Student: The target is a DUF4426 domain-containing protein from unclassified Massilia: MHITSWTFALALLALPATSWSQAHEQQFGAYTLHSSTVGSENLSPRTAREHGIERSPTRAVLNVTLSKDKQTIPAQVDVSARSLTGQTRQIGMQETRTGNDVSYTGSYEFDHGEVLDFTIHATPRGSDKVLSMAYRERMWGPGDLPEPAPRQGVPD

The starting minibinder is: MFKRFEIKAKSFNEAIKKVKEIVEKAGLKSEDVPTPSGVIIEAAGDDEFDEEDGLYDIIADVFKDGDIYVANLYVAKSLEEKVKKLIEEVASQ

Tutor: Every structure and binding outcome here comes from prediction, not measurement.

Student: Binder R4 grazes target D78 and Q90, while Y74 hydrogen-bonds to D78 and rests against target H121 and V130. Is R4->F with Y74->L predicted to be favourable?

Tutor: Unfavourable, with no reliable pose. Leucine cannot make the tyrosine's hydrogen bond, which may matter, though either mutation could be responsible.

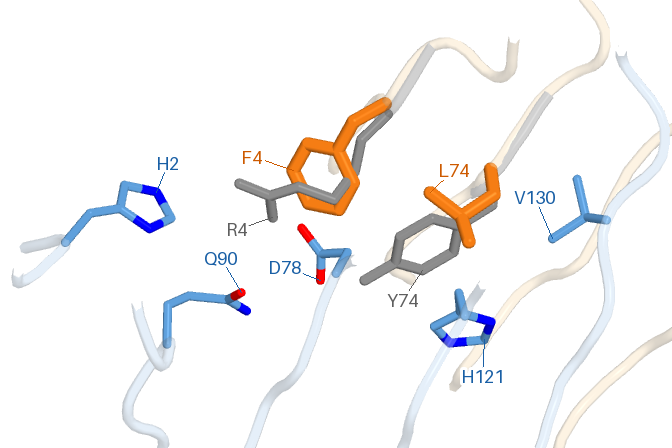
R4->F and Y74->L near target D78, Q90 and H121, with old side chains gray, new ones orange and target residues blue. These views use one predicted model apiece and draw its polar contacts as dashes; only those that persist from model to model count as bonds in the text.

Student: Would M1->Y, T35->V, P36->N and Y74->R make predicted binding better or worse? Besides Y74's contacts, M1 pairs backbones with target S127, T35 brushes target A134, and P36 lies against target D117 and R136.

Tutor: Worse, and the placement is uncertain. Arginine could pair with target D78, but perhaps replaces the flat ring poorly.

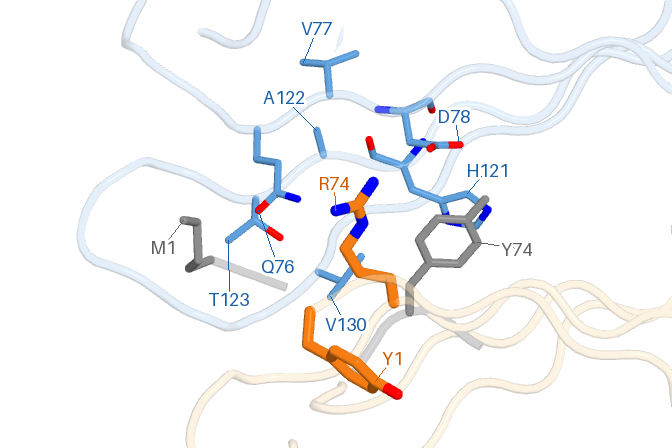
Y74->R and M1->Y near target Q76, D78 and H121.

Student: Does the binder bind better in the model with T35->I, S37->H, D53->E and D65->R? S37 hydrogen-bonds to target R82 and touches target D117; the others make glancing contacts.

Tutor: No, worse, without a dependable pose. Histidine may be too bulky for the serine's place.

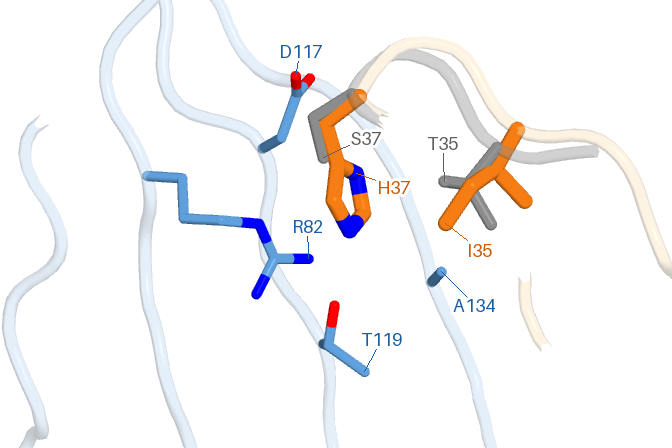
S37->H and T35->I near target R82, D117 and A134.

Student: Are P36->E and A91->L tolerated without loss of predicted affinity? P36 sits against target D117 and R136; A91 has no lasting contact.

Tutor: Yes, and predicted affinity even improves, so this becomes the parent sequence. E36 gives up the D117 contact but forms a salt bridge with R136. That charge pairing is the likely gain, although L91, still off the interface, could contribute.

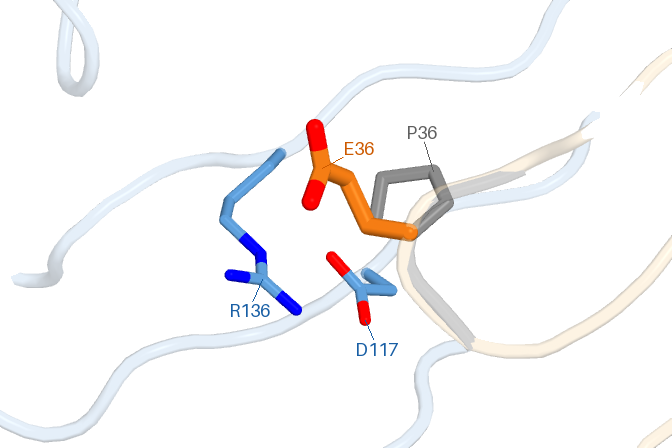
P36->E beside target D117 and R136.

Student: Is the K29->V, F63->D variant a stronger predicted binder? K29 has no regular target contact, and F63 leans on target R82.

Tutor: No, it is predicted to be much weaker, with no trustworthy pose. An aromatic face can stack on arginine, and aspartate's opposite charge may be no substitute.

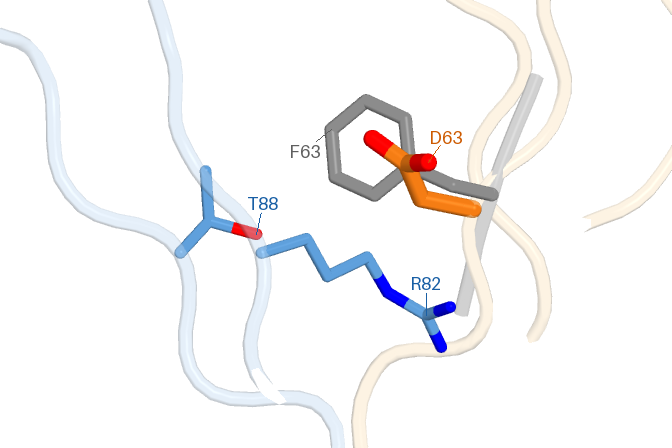
F63->D near target R82 and T88.

Student: Tell me whether E31->N, D53->E, D57->P and F63->R improve predicted affinity. E31 is off the interface, D53 skims target F28 and G29, D57 salt-bridges target K129, and F63 meets R82.

Tutor: No, predicted affinity drops sharply and the pose is unresolved. Proline removes the charge pair and may distort the strand, while arginine could repel target R82.

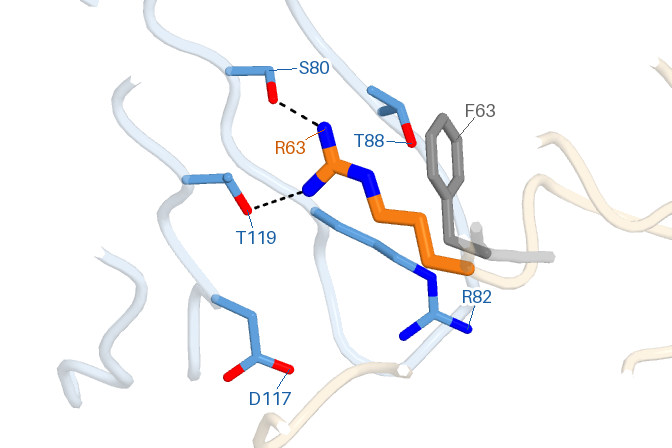
F63->R near target R82, T88 and D117.

Student: Is E36->P, Y56->G, F63->S and Y74->M favourable in the prediction? The old residues engage target R136, the V130 backbone, R82, and D78 with H121, respectively.

Tutor: Strongly unfavourable, with no credible pose. A salt bridge and three rings go at once, and glycine may loosen the strand paired with the target, so no single cause stands out.

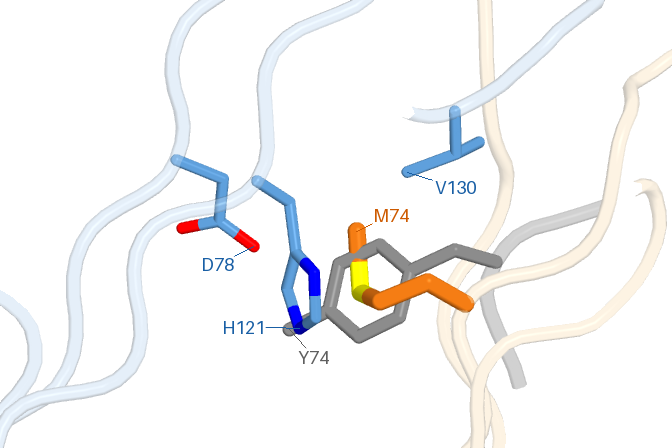
Y74->M near target D78, H121 and V130.

Student: Would F2->Q with Y74->N be better or worse? F2 nestles against target Q76, D78, A122 and T123, with a backbone hydrogen bond to Q76; Y74 adjoins D78 and H121.

Tutor: Much worse in the model, which cannot place the binder confidently. The two rings cover neighbouring surface that smaller amides probably cannot fill.

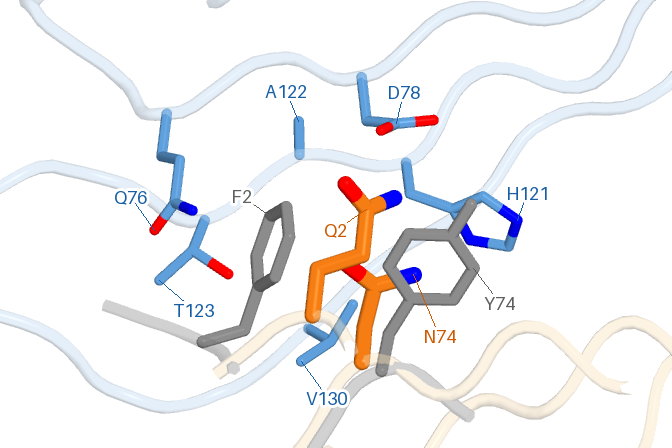
F2->Q and Y74->N near target Q76, D78, H121 and T123.

Student: Does predicted binding improve with E36->Y and I40->V? E36 pairs with target R136, and I40 lightly touches target T119, S132 and A134.

Tutor: No, it worsens, and the pose is doubtful. Tyrosine lacks the negative charge that seems to suit R136.

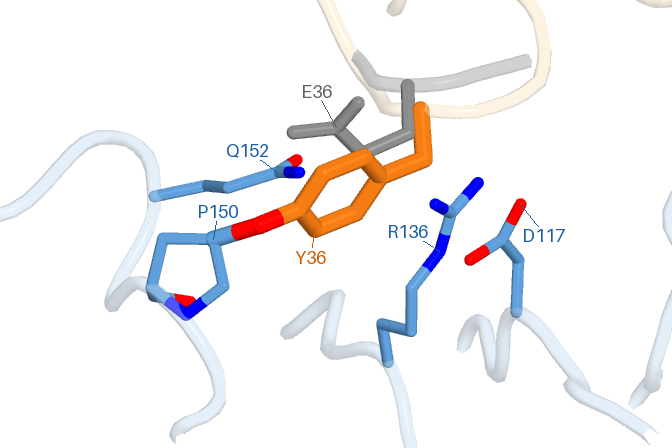
E36->Y near target D117 and R136.

Student: Are S37->K and D65->Q tolerated in the model? S37 rests on target D117, and D65 hydrogen-bonds to target T88 in this parent.

Tutor: No, much predicted affinity is lost, with no settled pose. Lysine might pair with D117, but it brings bulk and positive charge near target R82 and R136. Losing D65's bond could also hurt.

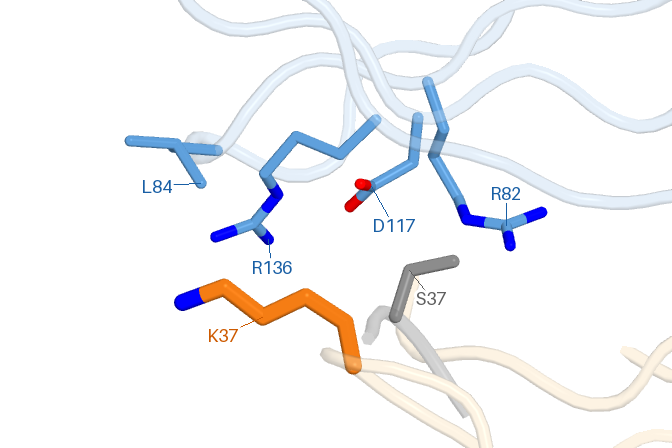
S37->K among target R82, D117 and R136.

Student: Is the E36->S, G54->D variant stronger? E36 holds target R136, while G54 grazes target F28, V130 and L131.

Tutor: No, it is predicted to be weaker, and its placement is unclear. Serine cannot make the salt bridge, and aspartate may fit badly beside those hydrophobic residues.

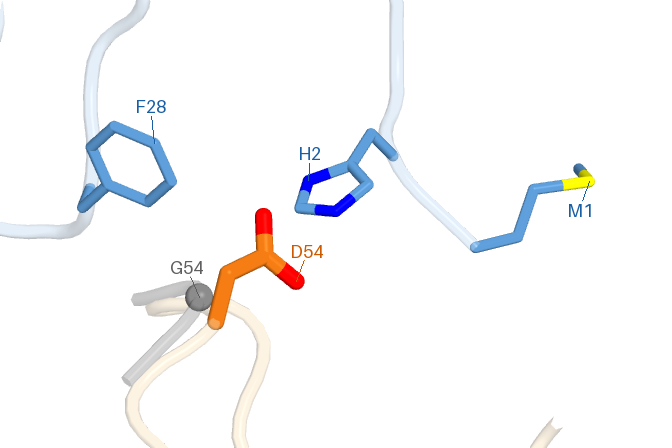
G54->D near target M1, H2 and F28.

Student: Do F2->L and R4->V improve predicted affinity? F2 covers the target patch from Q76 to T123, and R4 just reaches target D78 and Q90.

Tutor: No, predicted affinity falls steeply, with no reliable pose. Leucine is still hydrophobic, so the ring's shape may matter, though R4's loss clouds that reading.

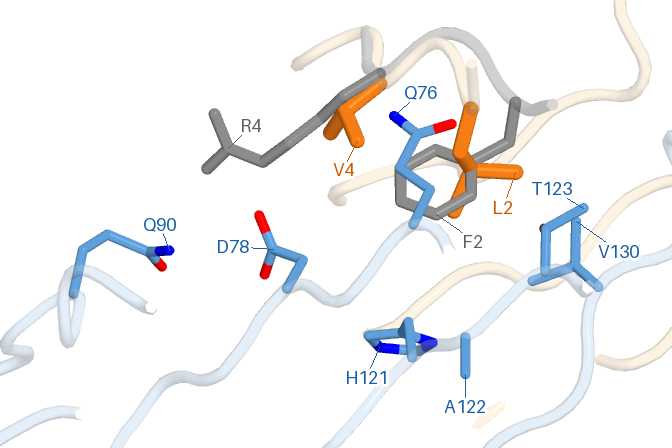
F2->L and R4->V near target Q76, D78, Q90 and T123.

Student: State whether E42->Q with I59->P is favourable. E42 has no lasting contact; I59 lies against target H121, V130, L131 and S132.

Tutor: Strongly favourable in the prediction, making this the parent sequence. P59 keeps only H121 and V130, and Q42 brushes S132. Binder D61 gains a hydrogen bond to target H121 and loses its salt bridge to target R82. Proline may set the strand's shape usefully, or removing E42's charge may help; the contacts do not explain so large a gain.

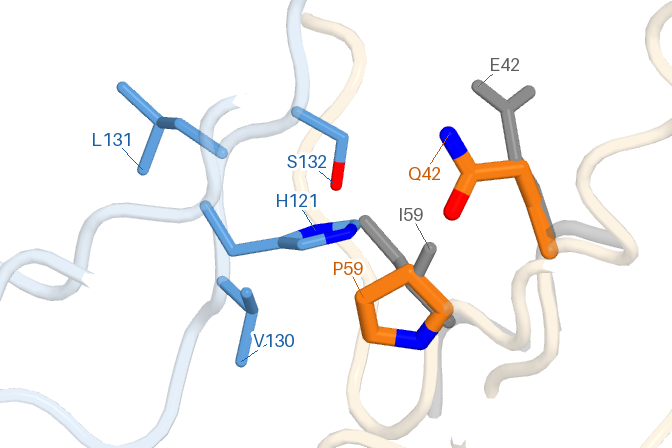
I59->P and E42->Q near target H121, V130, L131 and S132.

Student: Would E36->N with D65->S make modelled binding better or worse? E36 salt-bridges target R136, and D65 now only skims target G86, Q87 and T88.

Tutor: Worse. N36 still touches R136 but without the charge pairing, again suggesting that the acid matters. S65 remains peripheral, while binder D61 leaves target H121 for R82 and T119.

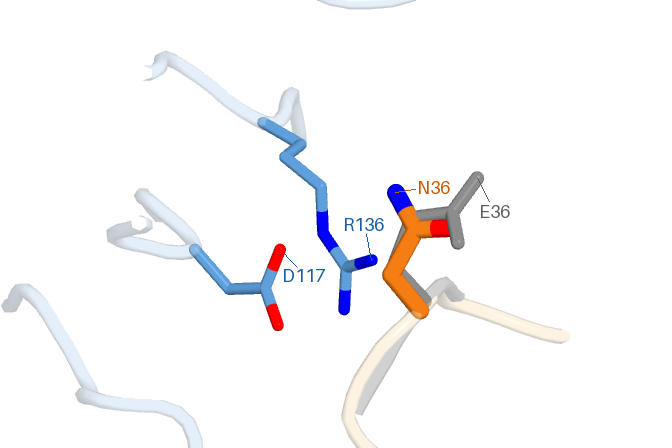
E36->N beside target D117 and R136.

Student: Does the binder bind better with F2->E and R4->I? F2 contacts target Q76, D78, H121, A122, T123 and V130; R4 grazes D78 and Q90.

Tutor: No, predicted binding is worse. E2 keeps the backbone bond to Q76 and hydrogen-bonds to T123, but covers less surface and puts a negative charge beside D78, which I4 hardly reaches. Binder Y74 loses its bond to D78, and M1 its bond to target S127. Lost packing and charge repulsion probably both count.

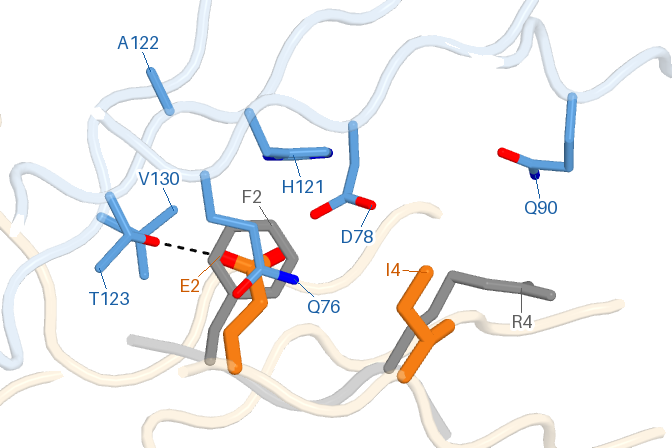
F2->E and R4->I near target Q76, D78 and T123.

Student: Are K18->L, G45->T, E52->D and K77->E tolerated without loss of predicted affinity? Only K77 reaches the target, faintly, at D128.

Tutor: Yes, and predicted affinity even improves, so they are kept. None of the new residues holds a target contact, and binder D53 stops resting on target G29. The contacts do not explain the gain; effects on the fold or overall charge are possible.

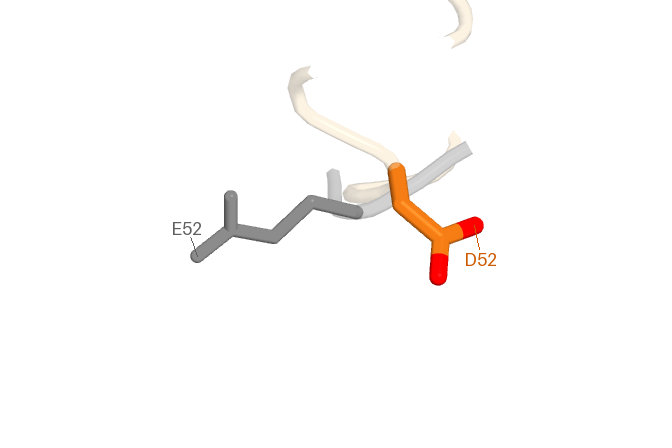
E52->D, with no target residue close enough to be drawn.

Student: Which design is best overall?

Tutor: This last parent sequence, predicted to bind far better than the start through a confidently modelled interface: MFKRFEIKAKSFNEAIKLVKEIVEKAGLKSEDVPTESGVIIQAATDDEFDEDDGLYDIPADVFKDGDIYVANLYVAESLEEKVKKLIEEVLSQ

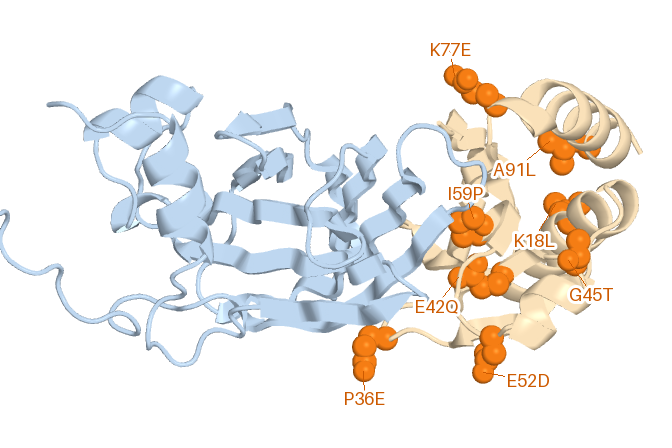
The final complex, with the target pale blue, the binder pale orange and side chains that differ from the start as orange spheres.

Student: What does this target want from a binder?

Tutor: The predictions favor aromatic residues on its exposed strands: binder F2 against target Q76, D78 and T123, Y74 against D78 and H121, and F63 against R82. They favor acids facing its positive charges, with binder E36 at target R136 and binder E48 and D57 at target K129.

The best design also keeps backbone pairing from binder M1 to target S127 and Y56 to V130, a small serine at 37, and P59 with Q42, alongside binder D61 bonded to target H121.

The predictions argue against replacing those three rings, removing the acid at 36, enlarging residue 37, or placing like charges beside target D78 or R82. Since every variant combines mutations, each of these preferences remains an inference.